How an antibody Fv meets the 28–54 and 81–89 helices of a histidine phosphotransfer protein

The target is the histidine-containing phosphotransfer protein from Rubroshorea leprosula, a member of a family that relays phosphate groups in plant signalling. The site poses a mixed chemical problem. Ile38, Ile39, Phe42, Phe43 and Leu47 offer a greasy surface that rewards close-fitting nonpolar side chains, yet charged residues surround it: Arg28 and Lys36 are positive, while Glu31, Glu37, Glu46 and Asp54 are negative. Ser40 and Pro41 form a loop between helices, and Gly85, Ser86, Ser88 and Cys89 give a second helix with little side chain to grip. A binder must cover the grease without burying a charge unpaired.

Everything said here about structure and binding comes from computation; none of it has been measured at the bench.

Target sequence: MANNREALNNRLIALISSMEQEGMVDHRLAEARDLKEIISPFFFAELIPTFSSDAFNTLRELTAALAKTDLDFHQLAELCIKIRGSTSCIGACRMADACVRLSQAIDARSKEECMSAFEILKNEYLALYEKLDKIVELERMILSHETDD

The binder is an antibody Fv, with a heavy chain (HC) and a light chain (LC). Each chain is numbered sequentially from its first residue.

Starting parent sequence: VH: DVQLQESGPSLVKPSQTLSLTCSVTGDTVRIDSWSWIRKFPGNRLEYMGYVNYKDKTYYNPSLKSRISITRDTSKNQYYLDLNSVTTEDTATYYCANVLKSYWGQGTLVTVSA VL: DIVLTQSPATLSVTPGNSVSLSCRASQSVSVYLHWYQQKSHESPRLLIKFAALSVSGIPSRFSGSGSGTDFTLSINSVETEDFGMYFCQQFYSSLFTFGGGTKLEIK

Modelled complex:
């Protein structure tokens, strides 16, 4: 049991490290996980889905806002600021960079540039979500061994 | 549903120890960090401290010599002891798990001769 | 010890108007900051977690922003039920702290 838990933990640490090495996230993802040692064993497993759901909902609002024939660039800017801000809780720096590009397109008031930048942002979210889903799976497996102790 | 309920005396004399119990239903005190917070007259909140799932405690430095927070996982309860109280300790005391947003209803404790 | 300074101490607003409440930390707390509402004779209610993340059951007119040392709680189109105390709370270090609060009251 303890050796299996240690092996799972090493896999999770390696996954986070590989995400950092490819620039998808920065040190804040690992830093967030360290808080479980102080606060709750479930802290990390709850944080990750909370971010994913919040980001997904904001992307859905952006999709609807960009589907309008006349774009409300003020609404787009507010939504872009919101999703960029949410990336901070896990250090999703590559997705945050895509938010910056969308913000620049909004400032230029260019629908074509907004659509292009938004597509990149969606792809960054999907790539991140795939990794975060694996992280949650591993973390929940680790937790099942901890609660058995 | 998770419920936290504070219990203990509503009146304590100066120099005595204030002892409160938090009873938790719907979740377990075996995990997480479990906190005591108080609200003074005038609406200021003070985070007093917590006990975590490894029995590690953290206390507000202003209270460190007087405070003890412990848990009893078999009763699903955790406790506050505040020694050597004065009238300045008059407050509403809450038990809480702040990260999950579980809060008790609060209990007013008056310290008076 | 991380000090959270909230401003203004009191904010008077007519329902329907929007407001912003400020919380400034004495050192960086990254995004490890929650916003709470407390009405008279009630327990605190979590509004925003991790500076900006939504909480289930909280009206969408509440939003949070900021990281590091400067944080803002925004209430779009204040409703009469929103009057009360608002607190920020950090958990970046093991020494958790609350801000002094902002009282939101009817103008």
């Amino acid at each position: 049991m303890a050796n299996n838990r240690e092996a799972l933990n090493n896999r999770l640490i390696a996954l986070i490290s590989s995400m950092e090495q490819e620039g998808m996230v920065d040190h804040r993802l690992a830093e967030a996980r360290d808080l479980k040692e102080i606060i709750s064993p479930f802290f990390f497993a709850e944080l990750i889905p909370t971010f994913s759901s919040d980001a997904f909902n904001t992307l859905r609002e952006l999709t609807a806002a960009l589907a309008k024939t006349d774009l409300d660039f003020h609404q787009l800017a507010e939504l872009c600021i919101k999703i960029r801000g949410s990336t901070s809780c896990i250090g999703a720096c590559r997705m945050a960079d895509a938010c910056v590009r969308l913000s620049q397109a909004i400032d230029a008031r260019s629908k074509e540039e907004c659509m292009s930048a938004f597509e990149i942002l969606k792809n960054e979210y999907l790539a991140l979500y795939e990794k975060l889903d694996k992280i949650v799976e591993l973390e929940r497996m680790i937790l099942s061994h901890e609660t058995d102790d | 549903d998770v419920q936290l309920q504070e219990s203990g005396p509503s009146l304590v004399k100066p120099s005595q120890t204030l002892s409160l119990t938090c009873s938790v239903t719907g979740d377990t005190v075996r995990i997480d960090s479990w906190s005591w917070i108080r609200k003074f007259p005038g609406n200021r909140l003070e985070y007093m401290g917590y006990v975590n799932y490894k029995d590690k405690t953290y206390y507000n430095p202003s209270l460190k010599s007087r405070i003890s927070i412990t848990r009893d996982t078999s009763k699903n309860q955790y406790y506050l002891d505040l020694n050597s109280v004065t009238t300045e300790d008059t407050a509403t005391y809450y038990c809480a798990n702040v990260l999950k947003s579980y809060w008790g209803q609060g209990t007013l404790v008056t310290v008076s001769a | 010890d991380i000090v959270l300074t909230q401003s203004p101490a009191t904010l008077s607003v007519t329902p329907g108007n929007s407001v912003s409440l400020s919380c400034r930390a004495s050192q960086s707390v990254s995004v490890y900051l929650h916003w709470y509402q407390q009405k008279s004779h009630e327990s605190p209610r979590l509004l925003i977690k991790f500076a900006a993340l939504s909480v289930s059951g909280i009206p969408s007119r509440f939003s949070g922003s900021g990281s590091g040392t400067d944080f803002t709680l925004s209430i779009n189109s204040v409703e009469t039920e929103d009057f009360g105390m608002y607190f920020c709370q950090q958990f970046y270090s093991s020494l958790f702290t609350f801000g002094g609060g902002t009282k939101l009251e009817i103008k």

In the starting model, the HC lies over target residues 37 to 46 and the LC covers the groove around Leu47, Asp54 and Cys89. Each mutant below is compared with the parent sequence of the moment, which changes only when a mutant is carried forward.

The first mutant is HC Asp32Gly + LC Phe50Trp. The pair is predicted to be harmful, and the parent sequence stays. In the parent, HC Asp32 in CDR-H1 hydrogen-bonds target Ser40, and LC Phe50 in CDR-L2 sits against Phe43, Leu47 and Cys89. Glycine has no side chain to keep the Ser40 bond, which may be part of the cost. The mutant's model is too uncertain to show what Trp50 does, so the two replacements cannot be separated.

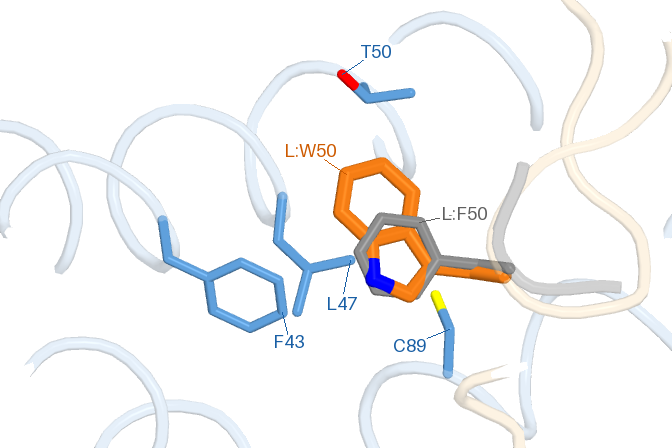
LC Phe50Trp, with the old side chain in gray, the new one in orange and target residues Phe43, Leu47, Thr50 and Cys89 in blue. Dashes in these pictures mark polar contacts in a single prediction; the text follows the consensus of the predictions, so the two can differ.

Next comes HC Ile31Leu + HC Lys100Arg, a mutant predicted to be harmless but no improvement, so it is not carried forward. Ile31, in CDR-H1, touches Phe42; Leu31 does too and also reaches Thr147. In CDR-H3, Arg100 keeps the salt bridge that Lys100 makes with Glu46. Both replacements preserve the character of the side chain, nonpolar in one case and positive in the other, which probably explains the small effect.

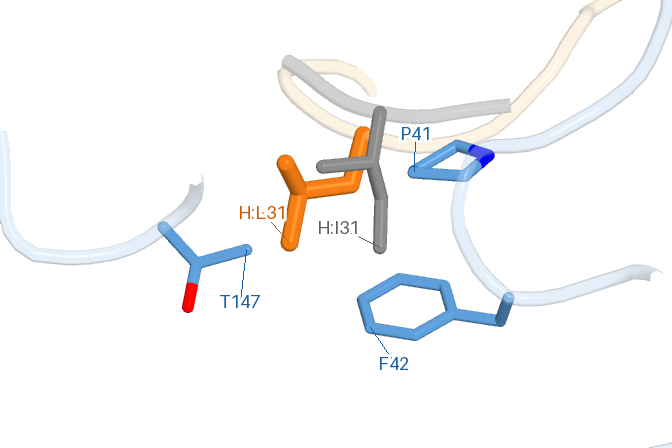
HC Ile31Leu beside target residues Pro41, Phe42 and Thr147.

HC Lys100Gly + LC Ser30Asp is predicted to be very helpful, and both replacements enter the parent sequence. Gly100 gives up the salt bridge with Glu46. At the other edge of the interface, in CDR-L1, Ser30 makes little contact with Arg28, whereas Asp30 forms a salt bridge with it, though close to the like-charged Glu31. Elsewhere, the side chain of HC Asn52 gains a hydrogen bond to the backbone of Glu37, and HC Val98 now touches Ile39. The new charge pair may contribute, but the gain belongs to the pair of replacements.

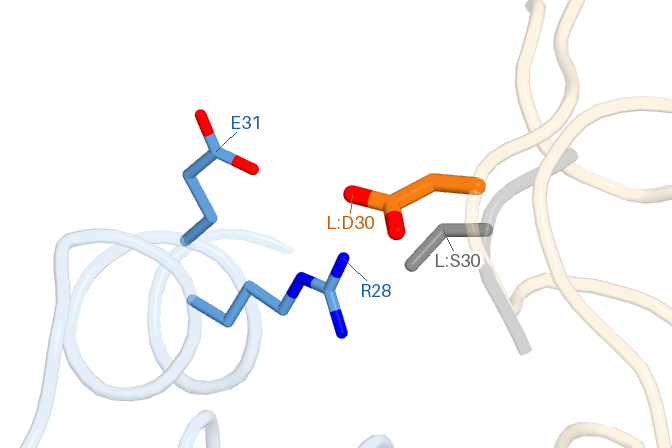
LC Ser30Asp beside target residues Arg28 and Glu31.

The following mutant, HC Asn52Thr + HC Ser101Glu, is predicted to be helpful and becomes the parent sequence. In CDR-H2, Asn52 loses its hydrogen bond to the Glu37 backbone, and Thr52 rests on Ile38 instead; its methyl group may suit that nonpolar neighbour. Glu101, in CDR-H3, replaces a serine without steady contacts and lies near Glu46, a like charge that offers no obvious reason for a gain. HC Tyr53 also picks up a hydrogen bond to the Lys36 backbone, and LC Tyr32 one to Glu31.

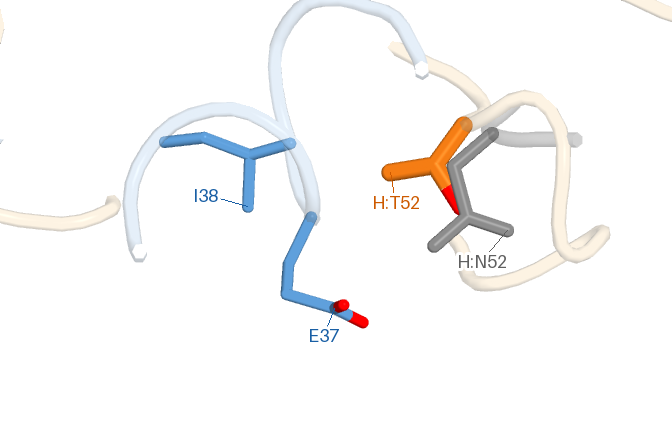
HC Asn52Thr beside target residues Glu37 and Ile38.

With HC Ile31Phe + HC Leu99Val, the outcome is predicted to be harmless, and the parent sequence is unchanged. Phe31 holds Phe42 and adds Thr147, while Val99, in CDR-H3, keeps Ile39 but drops the contact that Leu99 makes with Phe43. All of these side chains are nonpolar, so the surface probably keeps much the same character.

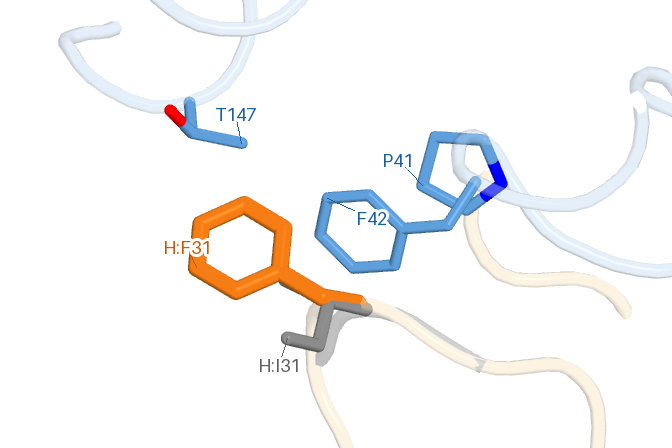
HC Ile31Phe beside target residues Pro41, Phe42 and Thr147.

HC Thr52Val + LC Ala52Gln, one replacement in each chain's second CDR, is predicted to be very harmful and is dropped. In the parent, HC Thr52 touches Ile38 and LC Ala52 lies against Gly85. Gln52 is larger and polar, so it may crowd the close approach to Gly85. The mutant has no reliable modelled placement, however, and this remains a guess; nor can Val52 be cleared.

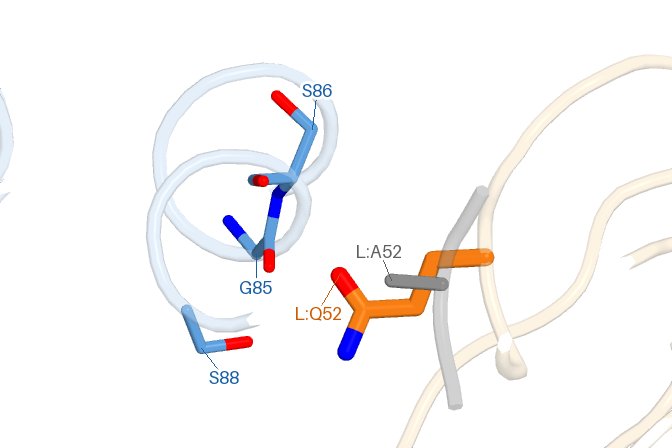
LC Ala52Gln beside target residues Gly85, Ser86 and Ser88.

Now two CDR-H2 tyrosines are cut back together, in HC Tyr50Ser + HC Tyr58Ala. This is predicted to be harmless, without earning a place in the parent sequence. Tyr50 only grazes Ile38 to begin with, and Tyr58 rests on it; Ser50 and Ala58 make no steady contact. The LC shifts a little, with Tyr32 losing its hydrogen bond to Glu31. Ile38 still has other binder residues around it, which may be why two smaller side chains are tolerated.

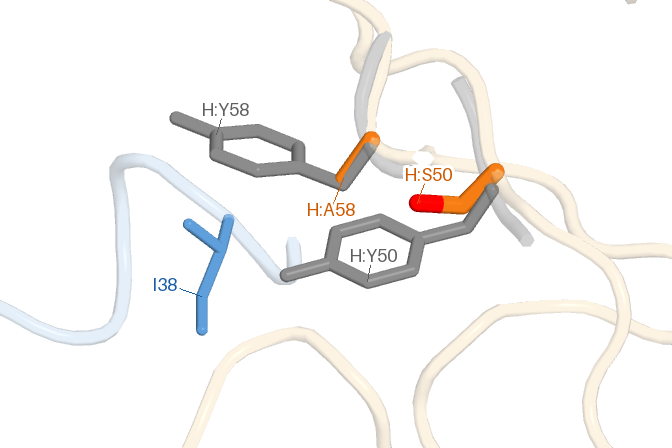
HC Tyr58Ala and HC Tyr50Ser beside target residue Ile38.

HC Tyr53Ile + LC Val31Lys is predicted to be very harmful, so the parent sequence stands. Tyr53, in CDR-H2, spans Lys36, Glu37, Ser40 and Pro41 and hydrogen-bonds the Lys36 backbone. Isoleucine has neither the ring nor the hydroxyl to do this. In CDR-L1, Val31 touches Ser88, and lysine puts a positive charge at that spot. Either change could hurt, and the mutant's uncertain model does not tell them apart.

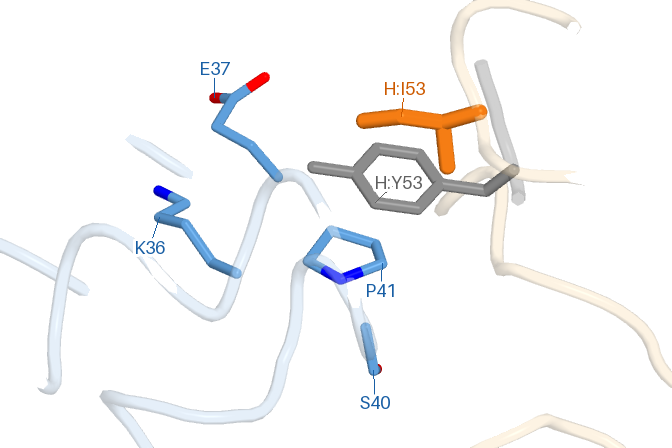
HC Tyr53Ile beside target residues Lys36, Glu37, Ser40 and Pro41.

The mutant HC Ser33Ala + HC Leu99Ile is also predicted to be very harmful, and it is not kept. In CDR-H1, the Ser33 side chain hydrogen-bonds the backbone of Ile38 and Ile39. Ala33 loses those bonds, keeping only the backbone-to-backbone bond with Ile39. Ile99 retains both of Leu99's contacts, Ile39 and Phe43. The missing serine hydroxyl is therefore the likelier cause, though HC Tyr53 also loses its bond to Lys36 and the pair is not split.

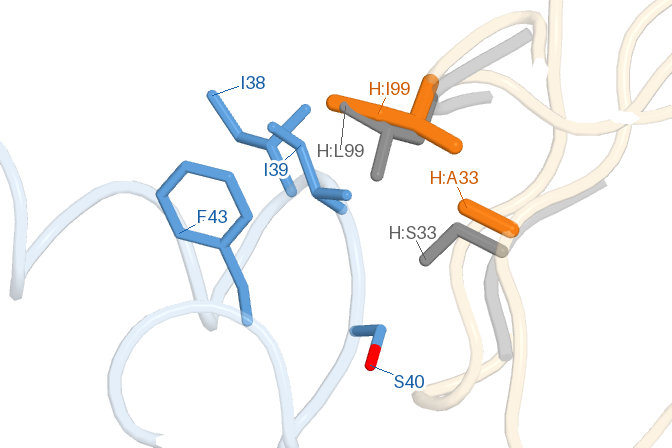
HC Ser33Ala and HC Leu99Ile beside target residues Ile38, Ile39, Ser40 and Phe43.

HC Ile31Arg + LC Phe96Trp is predicted to be helpful, and both replacements join the parent sequence. Arg31 stays on Phe42 and reaches Thr147. In CDR-L3, Trp96 covers Ile38 as Phe96 did, with a larger aromatic surface that may help. Around them, HC Tyr50 regains contact with Ile38 while HC Thr52 and Tyr58 lose theirs. Reaching Thr147 is a weak explanation, since Leu31 and Phe31 do so without a predicted gain.

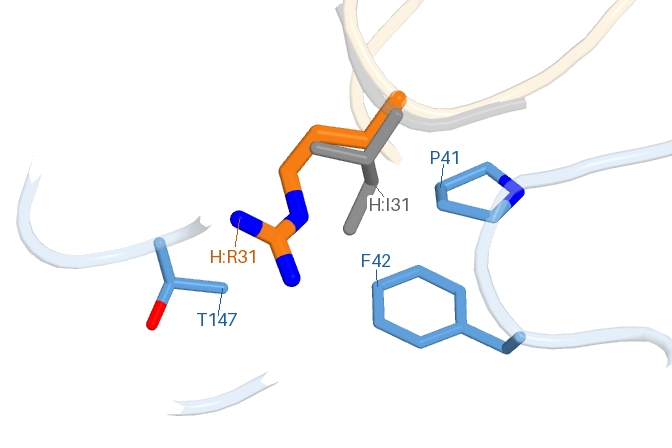
HC Ile31Arg beside target residues Pro41, Phe42 and Thr147.

Both replacements in LC Leu53Ile + LC Phe91Tyr fall on the LC, and together they are predicted to be very harmful; the parent sequence is retained. In CDR-L2, Leu53 touches Ser86 and Cys89. Ile53 keeps Cys89, leaves Ser86 and moves onto Leu47, Thr50 and Phe51. Residue 91, in CDR-L3, grazes Leu35 before and after. The contacts do not explain so large a loss.

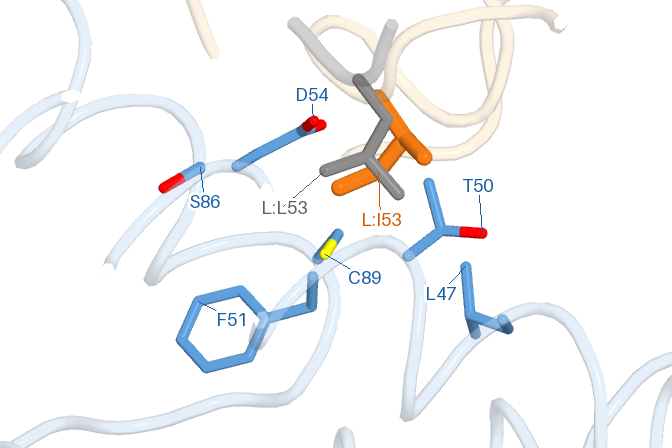
LC Leu53Ile beside target residues Leu47, Thr50, Phe51, Asp54, Ser86 and Cys89.

HC Tyr53Phe + LC Asp30Ser is predicted to be harmless, and the parent sequence keeps Tyr53 and Asp30. Phe53 loses the hydrogen bond to Lys36 but still covers Lys36, Glu37, Ser40 and Pro41, so the ring probably matters more than the hydroxyl. Ser30 gives up the salt bridge with Arg28, yet also leaves the neighbourhood of Glu31, and these effects may offset each other.

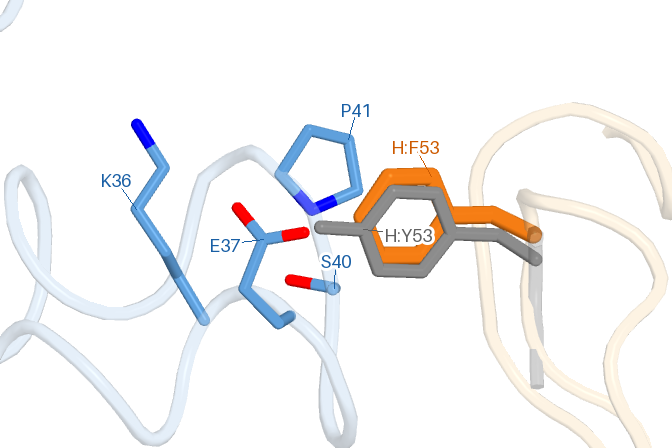
HC Tyr53Phe beside target residues Lys36, Glu37, Ser40 and Pro41.

A mutant with HC Tyr50Arg + LC Leu53Ile is predicted to be very harmful and goes no further. Arg50 loses Tyr50's contact with Ile38, and a charged group is a poor match for that nonpolar side chain. HC Ser33 also loses its bond to the Ile38 backbone, and LC Trp96 its contact with Ile38. Ile53 meanwhile keeps Ser86 and Cys89 and adds Thr50, so contacts alone do not show what is wrong with it.

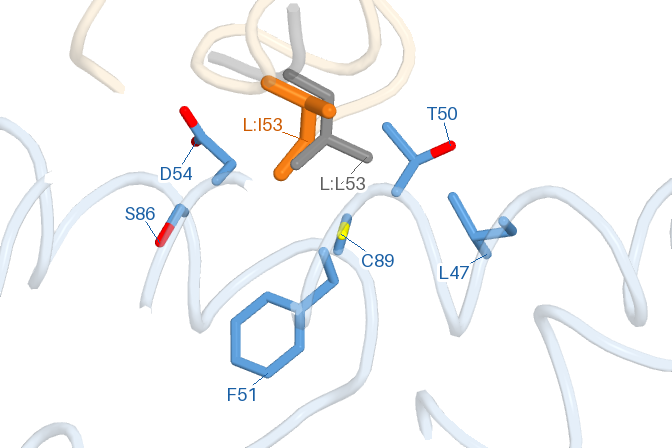
LC Leu53Ile, here paired with HC Tyr50Arg, beside target residues Leu47, Thr50, Phe51, Asp54, Ser86 and Cys89.

For HC Leu99Phe + LC Val31Tyr, the prediction is harmless, with no change to the parent sequence. Phe99 holds Ile39 and adds Phe43; Tyr31 holds Ser88 and Cys89 and adds Arg28. The larger aromatic side chains fit without a predicted benefit, perhaps because the smaller ones already cover the essential surface.

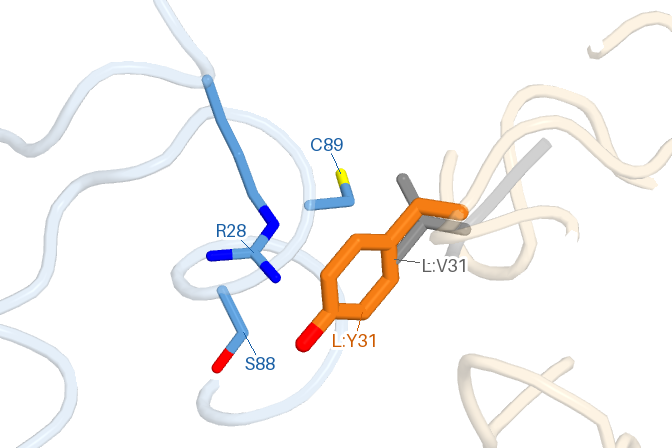
LC Val31Tyr beside target residues Arg28, Ser88 and Cys89.

HC Arg31Lys + LC Ser54Thr is likewise predicted to be harmless, and Arg31 and Ser54 remain. Lys31 keeps the positive charge and the contact with Phe42 but loses Thr147. In CDR-L2, Thr54 preserves both hydrogen bonds to Asp54, one from its backbone and one from its side chain. Both replacements are conservative, which fits the result.

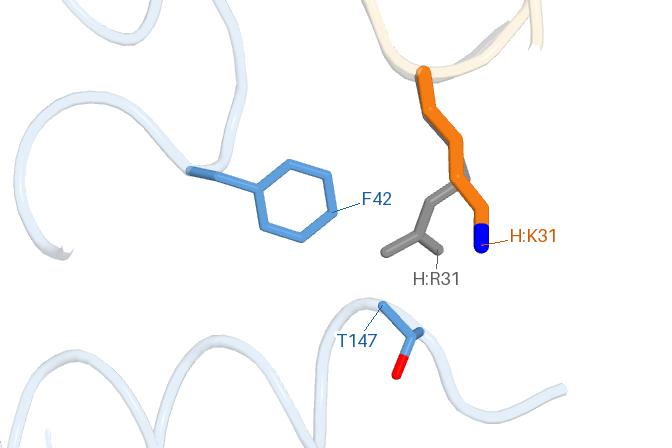
HC Arg31Lys beside target residues Phe42 and Thr147.

HC Tyr53Ala + LC Val31Asn is predicted to be very harmful, leaving the parent sequence as it was. Ala53 touches only Pro41, losing Lys36, Glu37 and Ser40, and Asn31 keeps Ser88 but not Cys89. The backbone bond between HC Ser33 and Ile39 and the salt bridge from LC Asp30 to Arg28 also disappear. Losing the broad ring at HC 53 is a likely cause, though Asn31 may add to the damage.

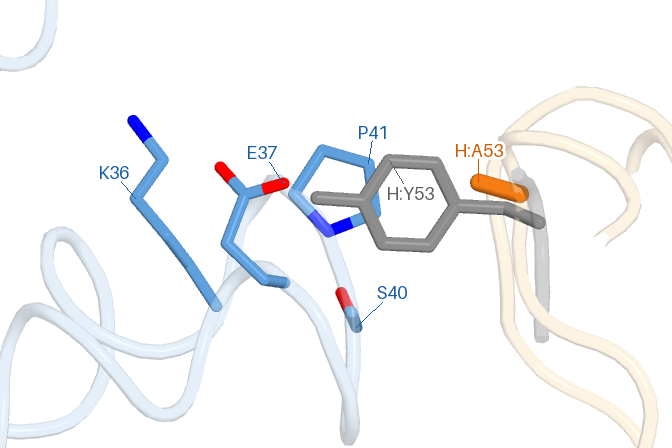
HC Tyr53Ala beside target residues Lys36, Glu37, Ser40 and Pro41.

The best design overall is therefore the parent sequence that carries HC Ile31Arg, Asn52Thr, Lys100Gly and Ser101Glu with LC Ser30Asp and Phe96Trp. It is predicted to bind far better than the starting design.

Best design: VH: DVQLQESGPSLVKPSQTLSLTCSVTGDTVRRDSWSWIRKFPGNRLEYMGYVTYKDKTYYNPSLKSRISITRDTSKNQYYLDLNSVTTEDTATYYCANVLGEYWGQGTLVTVSA VL: DIVLTQSPATLSVTPGNSVSLSCRASQSVDVYLHWYQQKSHESPRLLIKFAALSVSGIPSRFSGSGSGTDFTLSINSVETEDFGMYFCQQFYSSLWTFGGGTKLEIK

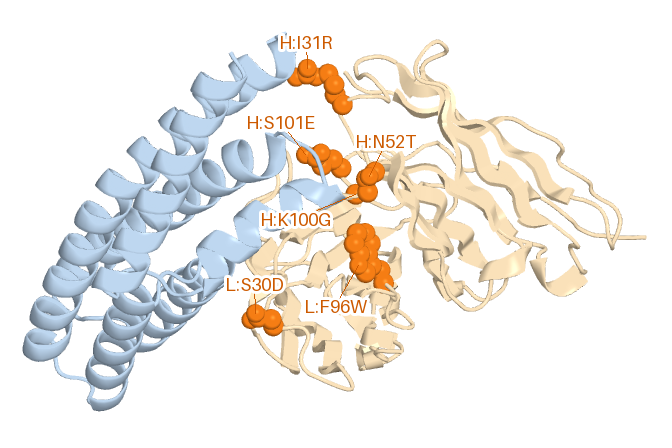
The whole complex of the best design, with the target in pale blue, the binder in pale orange and the side chains that differ from the start as orange spheres.

What does this target want from a binder? On the HC, the predictions favor an aromatic ring at 53, over Lys36 to Pro41: Phe does as well as Tyr, while Ile and Ala appear only in very harmful pairs. They favor Ser at 33, whose hydroxyl bonds the backbone of Ile38 and Ile39, though Ala33 is never tested alone. Position 99 wants a nonpolar side chain against Ile39, and Val or Phe serves as well as Leu. Position 31 is forgiving beside Phe42, and its Arg is favored only together with LC Trp96. HC Lys54 pairs with Glu37 throughout and is never varied.

On the LC, Leu is the safer choice at 53, since Ile sits in two very harmful pairs with different partners. Ser or Thr at 54 holds Asp54. Position 31 accepts Val or Tyr against Ser88 and Cys89, whereas Lys and Asn occur only in harmful pairs. Small Ala at 52 suits Gly85, and Phe at 50 covers Phe43, Leu47 and Cys89; their tested replacements fail, but always in company. Asp30 offers Arg28 a partner, yet Ser30 does as well in the later parent sequence.

The things to avoid, as far as paired mutants can show, are a charge facing Ile38, loss of the ring at HC 53, and bulk or polarity against the small residues of the second helix. A longer contact list is no guarantee: LC Ile53 gains neighbours and still belongs to mutants predicted to fare much worse.